The binder covers a largely hydrophobic surface on a PTS EIIB type-4 domain-containing protein from Thermoanaerobacteraceae. One target helix presents a phenylalanine and two leucines, with a proline-rich loop at its end and polar and charged side chains nearby.

Target sequence: MGIIFWRVDGRLIHGQIAIAWARLLNVDEIAVISDEVVNDEFQKNLLELAVPPGVKLTVCSVKKAKKLIEKEYFKGKRTMVVFKYIKEAVQLVKEGINIPSLNIGGVYYSEGKTQYNKALSLDENDIKDLKFLKEKGVELFYQVAPMNEKEPLTKYVSL

Starting design, a three-helix minibinder of 71 residues: MSSREEEAWQEILRLASLFLDLWPRYISKSDPEVREEFERGIEAVKNLSTLEAKARKLAELFERMFREVSR

The two are predicted to dock like this:
């Protein structure tokens, strides 16, 4: 049916949680959309080894992802999209791509970020990006692993 | 997928995750020629015919990288 799940996960698929989602959702394909990752052959090759057997991996830039979506490349498959950063989802929405619901699944601590929950550390730019997504009508929810409860992101963050 | 294949894939996933965690530190310290050797090694793992062979070769590459980063 196309893109059935949109997730932000700073560990992409090698943190193993995104794999649990892909298996639960019975996806045919994982699309990693990240300008950083697409330009790193070493990272791409390791992600290709890590993807579950029988699942296709596509790694592409934000710009390429826009073109693929507009051409209905993902139609007829069960595709899970994984962004490395919130800003990548924002870029797609700014390009006119509709994201109905976005799982803020793992945004991890680094210097300058405030920790709101175990896997939810945000800086001021992240907050600005989340406010933009909310204003555009994107449902934002926090759920790290499939066994966790789905929680509106606003439970933890004022948007 | 058989139980043995599942176990091999789980090991590949574990090793790939560890490898990616250490790689940024290794690349900052390594010779470009040594870095290219590891990159070719990982690419070659993709061409191995079984998940068990992939897991074994990836483990070999990881152990080598870990020793070099740990010094």
């Amino acid at each position: 049916m196309g893109i059935i799940f949109w997730r932000v996960d700073g560990r992409l698929i090698h943190g193993q949680i995104a794999i649990a989602w892909a298996r639960l959702l019975n996806v045919d394909e994982i699309a990693v959309i990240s300008d950083e990752v697409v330009n790193d052959e070493f990272q791409k090759n390791l992600l290709e080894l890590a993807v579950p057997p029988g699942v296709k991996l596509t790694v592409c830039s934000v710009k390429k992802a826009k073109k693929l979506i507009e051409k209905e490349y993902f139609k007829g498959k069960r595709t899970m999209v994984v962004f490395k950063y919130i800003k990548e989802a924002v870029q797609l929405v700014k390009e006119g791509i509709n994201i109905p619901s976005l799982n803020i699944g793992g945004v991890y601590y680094s210097e300058g970020k405030t920790q709101y929950n175990k896997a939810l550390s945000l800086d001021e730019n992240d907050i600005k990006d989340l406010k933009f997504l909310k204003e555009k009508g994107v449902e934002l929810f926090y759920q790290v692993a499939p066994m966790n409860e789905k929680e509106p992101l606003t439970k933890y963050v004022s948007l | 997928m058989s139980s043995r294949e599942e176990e091999a894939w789980q090991e590949i996933l574990r090793l790939a995750s560890l490898f990616l965690d250490l790689w940024p530190r290794y690349i900052s310290k390594s010779d470009p020629e040594v870095r290219e050797e590891f990159e070719r090694g990982i690419e070659a793992v993709k061409n191995l015919s079984t998940l068990e062979a992939k897991a074994r070769k990836l483990a070999e590459l990881f152990e080598r990288m870990f020793r070099e980063v740990s010094r």

All structures and binding effects described here are computed, and none has been measured. Each step makes replacements in the best binder so far, called the reference, and is compared with it.

## Step 1: Trp23→Tyr

The binder's Trp23, in helix 1, rests against target Phe42. Relative to the reference, Trp23→Tyr leaves the predicted association about the same. Tyrosine also meets Phe42, which suggests that either aromatic ring can serve here. The reference keeps tryptophan.

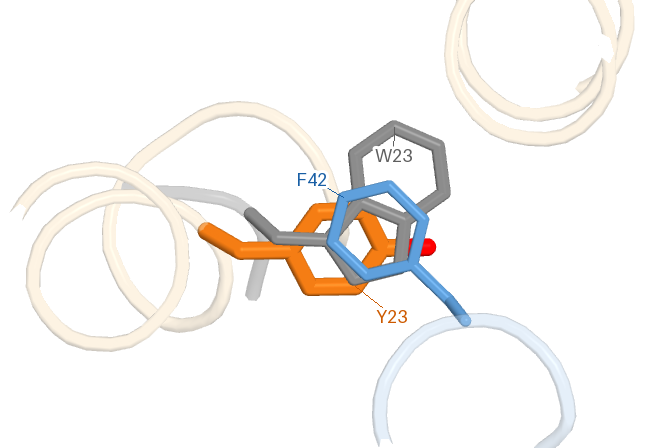
Trp23→Tyr beside target Phe42, with the old side chain in gray, the new one in orange and the target in blue. Here and below, any dashes link polar atoms that lie close in one sampled model; some don't hold up in repeat predictions, and the text doesn't count them.

## Step 2: Ser17→His + Leu20→Ala + Glu39→Arg

In helix 1, Ser17 hydrogen-bonds to the backbone of target His14, and Leu20 touches target His14, Gln43 and Leu46. Glu39, in helix 2, lies against target Phe42. Scoring these replacements suggests poorer binding.

His17 lacks the hydrogen bond, Ala20 reaches only His14, and Arg39 just grazes Phe42. Binder Asp21 also loses its salt bridge to target Arg11. Any of these losses could contribute.

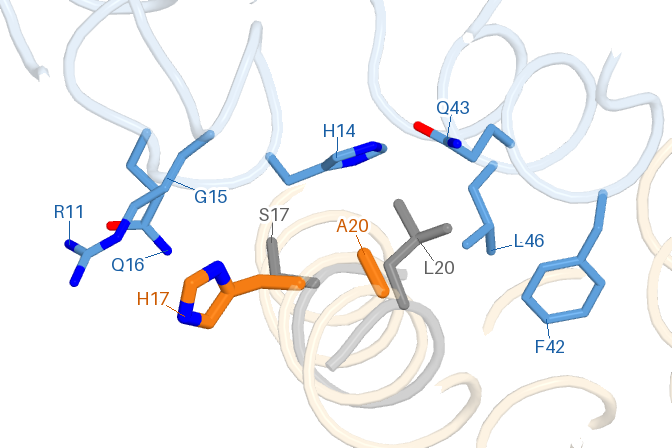
Ser17→His + Leu20→Ala near target His14, Gln43 and Leu46.

## Step 3: Trp9→Ile + Glu39→Tyr

Trp9, in helix 1, nestles among target Ile19, Arg23, Val51, Pro52 and Pro53, hydrogen-bonding to the backbone of Ala50 and Val51. Binder Glu39 touches target Phe42. The model says this pair greatly weakens the interface.

Tyr39 still meets Phe42, but Ile9 retains only Pro53. Position 9 is the likelier cause, since isoleucine has neither the indole's broad face nor its NH donor.

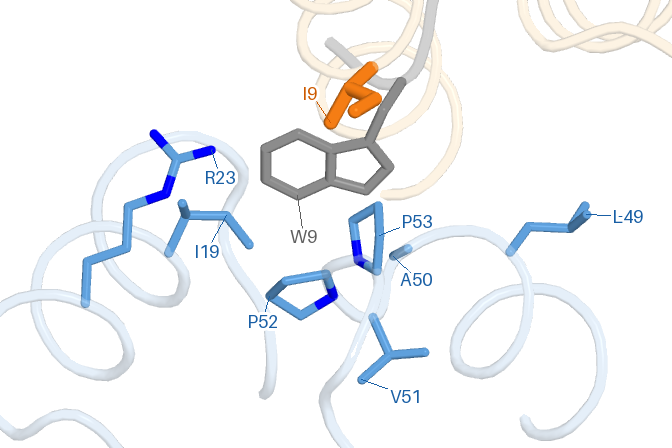
Trp9→Ile with target Ile19, Arg23 and Ala50 through Pro53.

## Step 4: Trp9→Met + Ser17→Gln

Both original residues bond to the target backbone, Trp9 at Ala50 and Val51, and Ser17 at His14. Following these replacements, the target is expected to be bound far worse than by the reference.

Met9 touches only Ala50, Gln17 merely brushes the target, and the salt bridges from binder Glu6 and Asp21 disappear. Helix 1 has probably lost anchoring at both sites, though their effects cannot be separated.

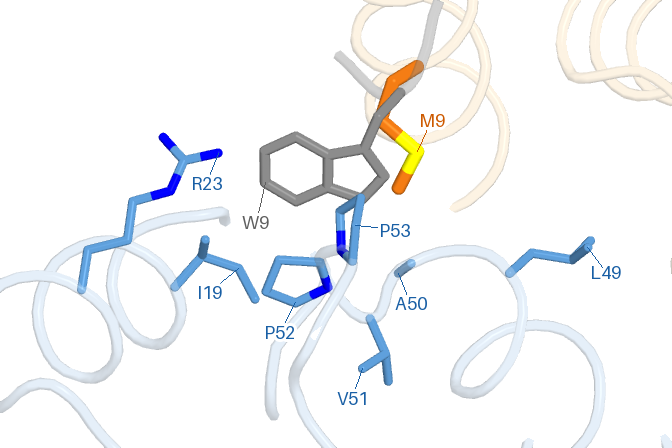
Trp9→Met with target Ile19, Arg23 and Ala50 through Pro53.

## Step 5: Val45→Leu

Val45, in helix 2, sits against target Leu49. For predicted binding, Val45→Leu is strongly detrimental.

Leucine keeps that contact, but neighboring binder Lys46 no longer lies against target Asn45 and Leu49. Leucine branches farther from the backbone than valine, and that shape may disturb the local fit.

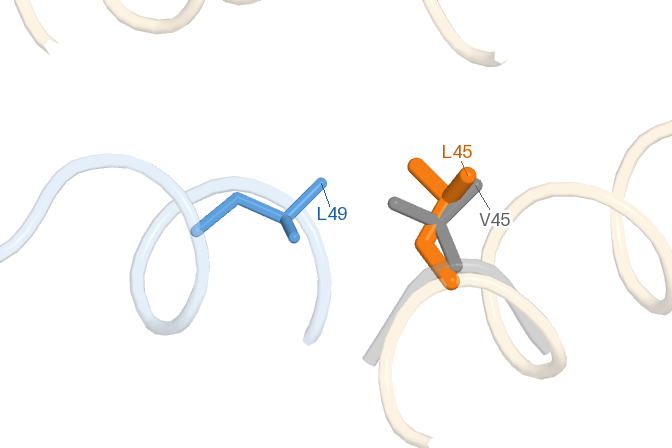
Val45→Leu beside target Leu49.

## Step 6: Ala16→Pro + Ser17→Tyr + Phe19→Tyr

In helix 1, Ala16 touches target Leu46, Ser17 bonds to target His14, and Phe19 covers target Phe42 and Leu46. Against the reference, the modelled binding is much weaker.

The binder cannot be placed reliably, so no contacts are available to explain this. Proline is a plausible cause, since it lacks the backbone NH needed in mid-helix.

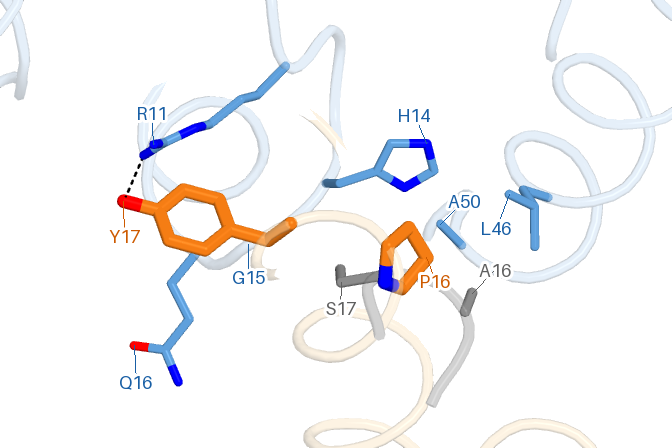
Ala16→Pro + Ser17→Tyr with target His14, Leu46 and Ala50.

## Step 7: Met1→Ile + Ile42→Ser + Val45→Ile

The N-terminal Met1 touches target Pro53. In helix 2, Ile42 meets target Phe42, Asn45 and Leu46, and Val45 meets target Leu49. Relative to the reference, these replacements strengthen the predicted association, and all three are carried forward.

Ile1 and Ile45 keep the same partners, while Ser42 gives up Leu46 and hydrogen-bonds to Asn45. More of helix 2 engages: Arg35 forms a salt bridge with target Asp40, Phe38 reaches target Phe42, and Glu39 meets target Glu41. The small serine may let the helix settle closer, but no replacement can be credited from this step alone.

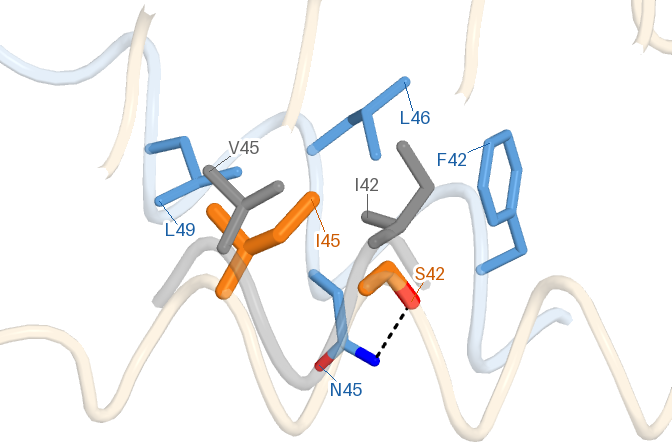
Ile42→Ser + Val45→Ile with target Phe42, Asn45, Leu46 and Leu49.

## Step 8: Leu20→Phe

Binder Leu20 now spans target His14, Phe42, Gln43 and Leu46. Scoring Leu20→Phe suggests poorer binding.

The ring lies against target Arg11 and His14, leaving the other three, and binder Glu39 loses its packing. With these neighbors, the new contact apparently does not repay the losses.

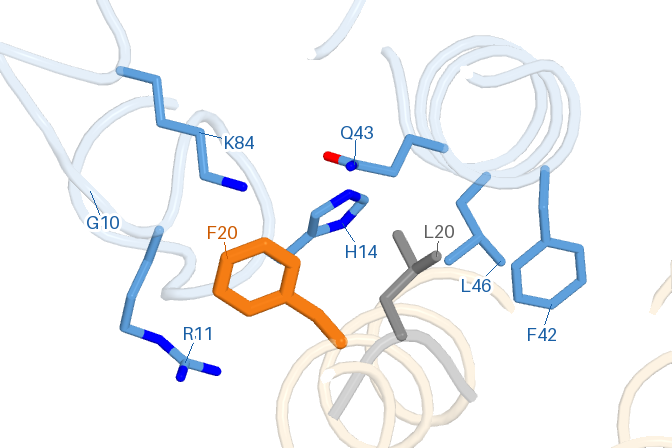
Leu20→Phe among target Arg11, His14, Phe42, Gln43 and Leu46.

## Step 9: Ile1→Gln + Glu43→Met + Leu58→Phe

Ile1 touches target Pro53, Glu43 in helix 2 sits near the like-charged target Glu41, and Leu58 in helix 3 meets target Leu46. The model says these replacements weaken the interface severely.

Gln1 makes no lasting contact, Met43 skims target Asn45, and Phe58 adds target Leu49. The binder's Ser17 hydrogen bond and Arg35 salt bridge are lost. A released terminus or crowding by the ring may outweigh any relief of charge repulsion.

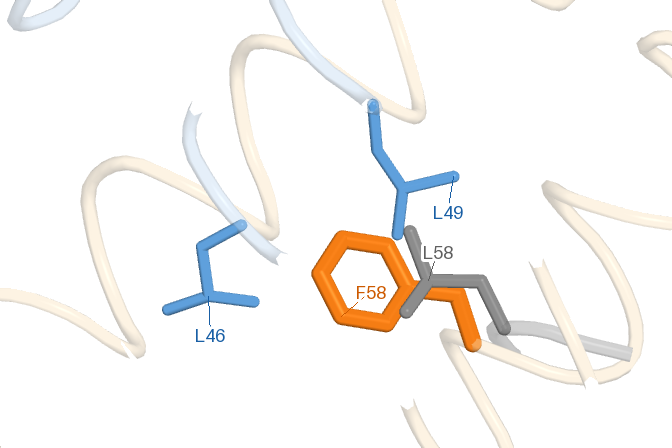
Leu58→Phe beside target Leu46 and Leu49.

## Step 10: Lys46→His

Lys46, in helix 2, lies along target Asn45, Glu48 and Leu49, with a hydrogen bond to Asn45 and a salt bridge to Glu48. Following Lys46→His, the target is predicted to be bound far worse than by the reference.

Histidine touches Glu48 and Leu49 but loses the salt bridge and all contact with Asn45. Binder Arg35 also parts from target Asp40. The flat, polar ring may fit this spot poorly and shift helix 2.

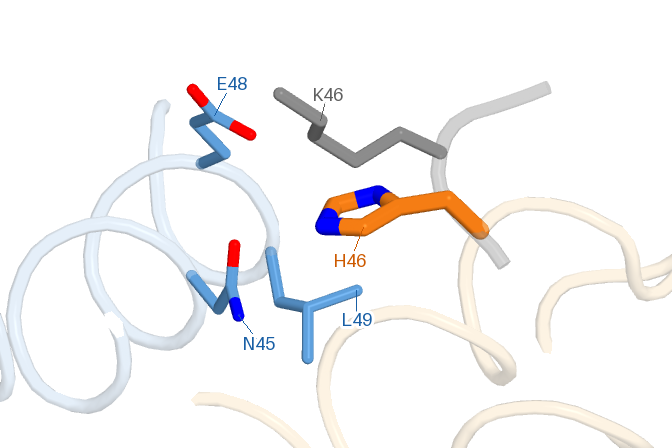
Lys46→His with target Asn45, Glu48 and Leu49.

## Step 11: Glu6→Arg

Glu6, early in helix 1, forms a salt bridge with target Arg23. For computed binding, Glu6→Arg is detrimental.

Arg6 finds no stable partner, Ile1 leaves target Pro53, and Trp9 loses its hold on target Val51. Turning attraction into repulsion probably loosens this end of the helix.

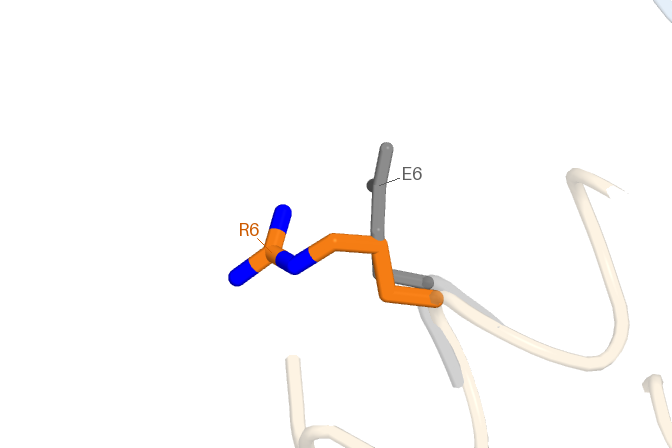
Glu6→Arg, with the old binder laid onto the new pose and no target residue close enough to draw.

## Step 12: Leu13→Val + Ser42→Val + Ile45→Ala

Leu13, in helix 1, touches target Gln16 and Ile19. Ser42 meets target Phe42 and bonds to target Asn45, while Ile45 covers target Leu49. Compared with the reference, predicted binding is weaker.

Both valines touch more target residues than their predecessors, and Ala45 still reaches Leu49. However, the hydrogen bonds from binder positions 17 and 42 vanish, as does the Arg35 salt bridge. These losses, or alanine's thinner cover, may outweigh the added contacts.

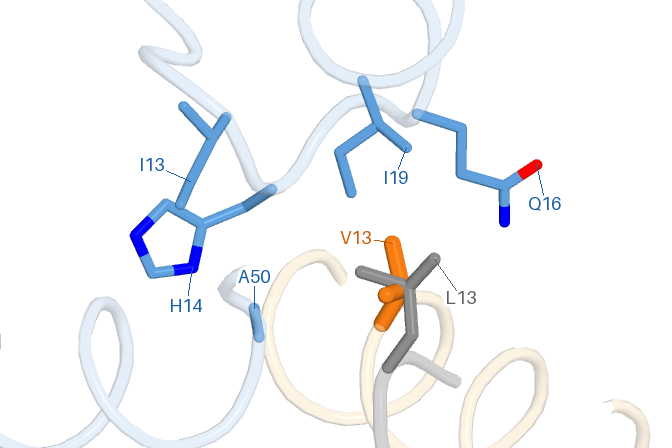
Leu13→Val among target His14, Gln16, Ile19 and Ala50.

## Step 13: Lys46→Val

Binder Lys46 still bonds to target Asn45, pairs with Glu48 and touches Leu49. Relative to the reference, Lys46→Val strengthens the modelled association, and it is carried forward.

Valine makes neither polar bond but, unlike histidine, stays against all three residues. Binder Glu43 is also no longer close to target Glu41. Compact nonpolar packing and reduced repulsion seem to be worth more than a surface salt bridge, for which water competes.

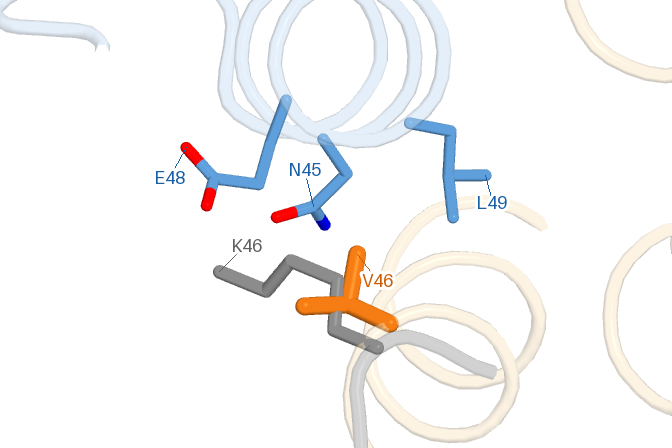
Lys46→Val with target Asn45, Glu48 and Leu49.

## Step 14: Ile1→Met + Trp9→Tyr + Asp21→Glu

Ile1 touches target Pro53, and Trp9 links target Ile19 and Arg23 with the stretch from Ala50 to Pro53. Binder Asp21 currently has no steady partner. Scoring the combination suggests poorer binding.

Met1 keeps Pro53, and Glu21 remains unengaged. Tyr9 bonds to Ala50 and follows the loop, but loses Ile19, Arg23 and the bond to Val51. Tyrosine looks like only a partial substitute for tryptophan, although the other replacements may contribute.

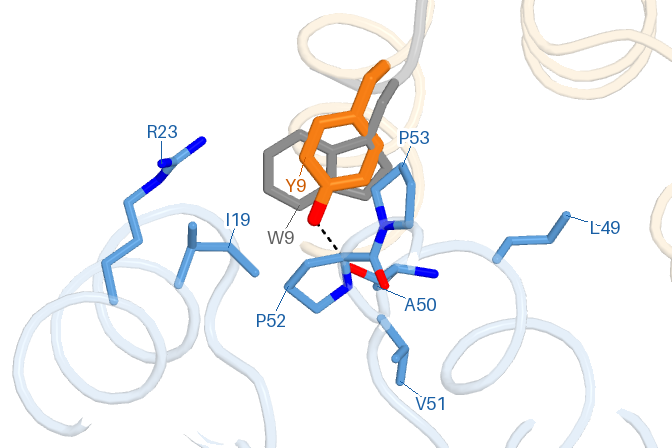
Trp9→Tyr with target Ile19, Arg23 and Ala50 through Pro53.

## Step 15: Ala16→Ile + Leu20→Pro + Glu43→Asp

Ala16 touches target Leu46, Leu20 spans target His14, Phe42, Gln43 and Leu46, and Glu43 grazes target Asn45. The model says these replacements weaken the interface sharply.

Ile16 gains contacts and Asp43 changes little, but Pro20 reaches only target Arg11, and binder Ser17 loses its backbone partner. Proline probably distorts helix 1, and the bulkier Ile16 may add strain.

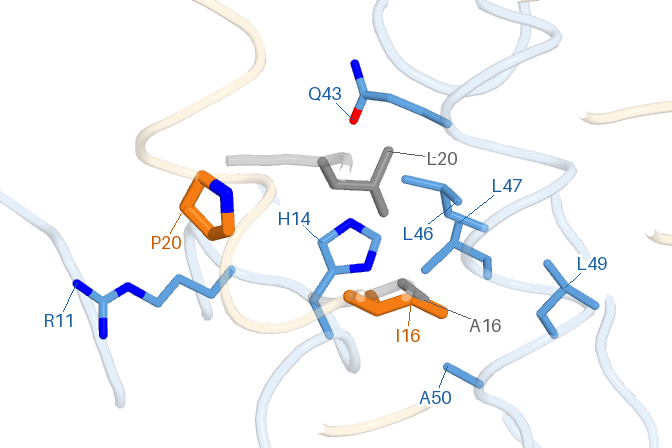
Ala16→Ile + Leu20→Pro with target Arg11, His14, Leu46 and Leu49.

## Step 16: Ile1→Met

Binder Ile1 rests on target Pro53. Following Ile1→Met alone, the target is expected to be bound worse than by the reference.

Methionine still touches Pro53, and the only loss is distant, between binder Leu20 and target Phe42. The contacts do not clearly explain this result.

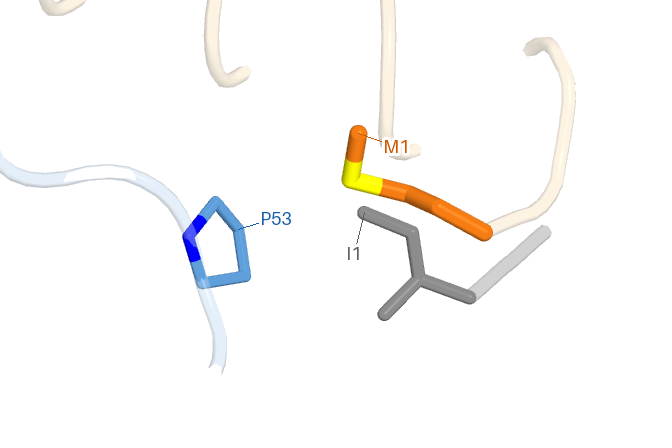
Ile1→Met beside target Pro53.

## Step 17: Leu20→Phe with Val46 present

Leu20 still touches target His14, Phe42, Gln43 and Leu46, now in a binder carrying Val46. For predicted binding, Leu20→Phe is again detrimental.

This time Phe20 contacts target Arg11, Leu12, Gln43, Leu46 and Leu47, with a backbone hydrogen bond to Lys84. Binder Ile1, Leu13 and Ala16 each lose a contact, suggesting that helix 1 shifts to accommodate the ring.

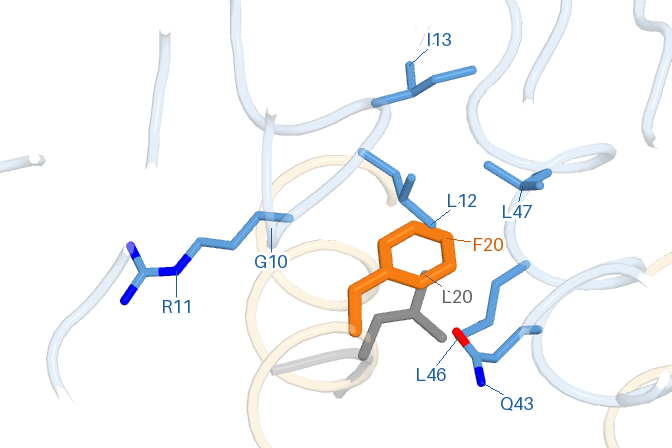
Leu20→Phe near target Arg11, Leu12, Gln43 and Leu46, with the old binder laid onto the new pose.

## Step 18: Phe19→Met + Leu20→Phe

Binder Phe19 and Leu20 share target Phe42 and Leu46, and Leu20 also reaches target His14 and Gln43. Against the reference, computed binding is stronger, and both replacements are kept.

Met19 holds Phe42 and Leu46, while Phe20 lies against target Arg11 and His14. Binder Trp23 gains target Asp40 and Met65 gains target Phe42, though Ala16 loses target Leu46. Since Leu20→Phe alone fares worse on the same reference, flexible methionine may make room for the adjacent ring. Phe19→Met by itself is untested.

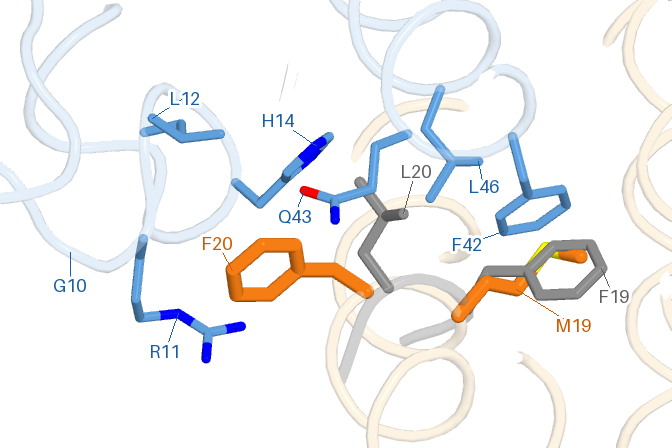
Phe19→Met + Leu20→Phe among target Arg11, His14, Phe42 and Leu46.

## Step 19: Ile1→Phe + Phe20→Tyr + Met65→Trp

Ile1 touches target Pro53, Phe20 meets target Arg11 and His14, and Met65 in helix 3 meets target Phe42. Relative to the reference, these replacements greatly weaken the predicted association.

Phe1 keeps Pro53 and Tyr20 hydrogen-bonds to target Lys84 and the Gly10 backbone, but Trp65 scarcely reaches Phe42. Binder Ser17 exchanges its bonds to target Arg11 and His14 for one to Gly15. The combined bulk may displace the binder despite the new bonds.

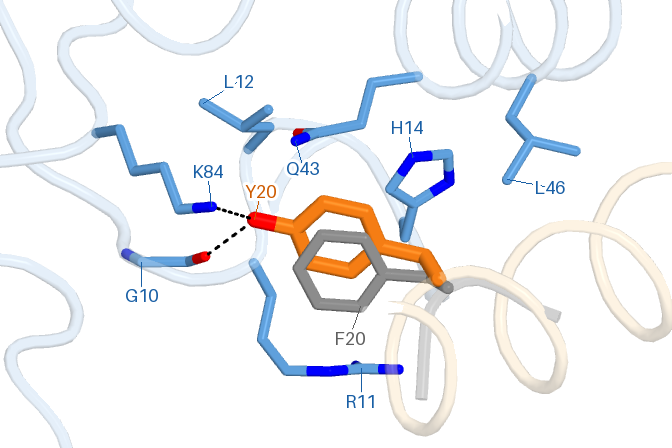
Phe20→Tyr with target Gly10, Arg11, His14 and Lys84.

## What the target favors

The best design comes from step 18 and carries Met1→Ile + Phe19→Met + Leu20→Phe + Ile42→Ser + Val45→Ile + Lys46→Val. It is predicted to bind far better than the starting design, with a confidently modelled interface.

Final sequence: ISSREEEAWQEILRLASLMFDLWPRYISKSDPEVREEFERGSEAIVNLSTLEAKARKLAELFERMFREVSR

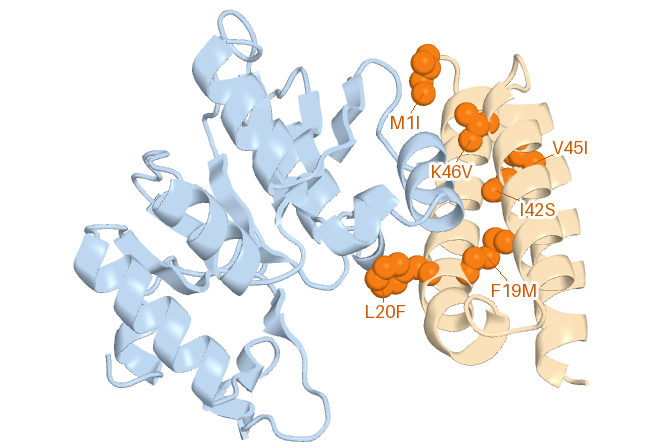
The final complex, with the target in pale blue, the binder in pale orange and side chains that differ from the start as orange spheres.

Along binder helix 1, the predictions favor tryptophan at 9 against the target's proline-rich loop, supported by isoleucine at 1 and an acid at 6 facing target Arg23. They also favor keeping Leu13 against target Ile19 and a small hydrogen-bonding serine at 17 beside target His14. Phenylalanine at 20 is favored only together with methionine at 19, which covers target Phe42 and Leu46.

On helix 2, they favor valine at 46 against target Asn45, Glu48 and Leu49. Serine at 42, bonding to target Asn45, and β-branched isoleucine at 45, on target Leu49, are supported as part of a group.

The predictions disfavor arginine at 6, leucine at 45 and histidine at 46. Combined replacements also argue against smaller side chains at 9, proline within helix 1 and larger aromatics on helix 3.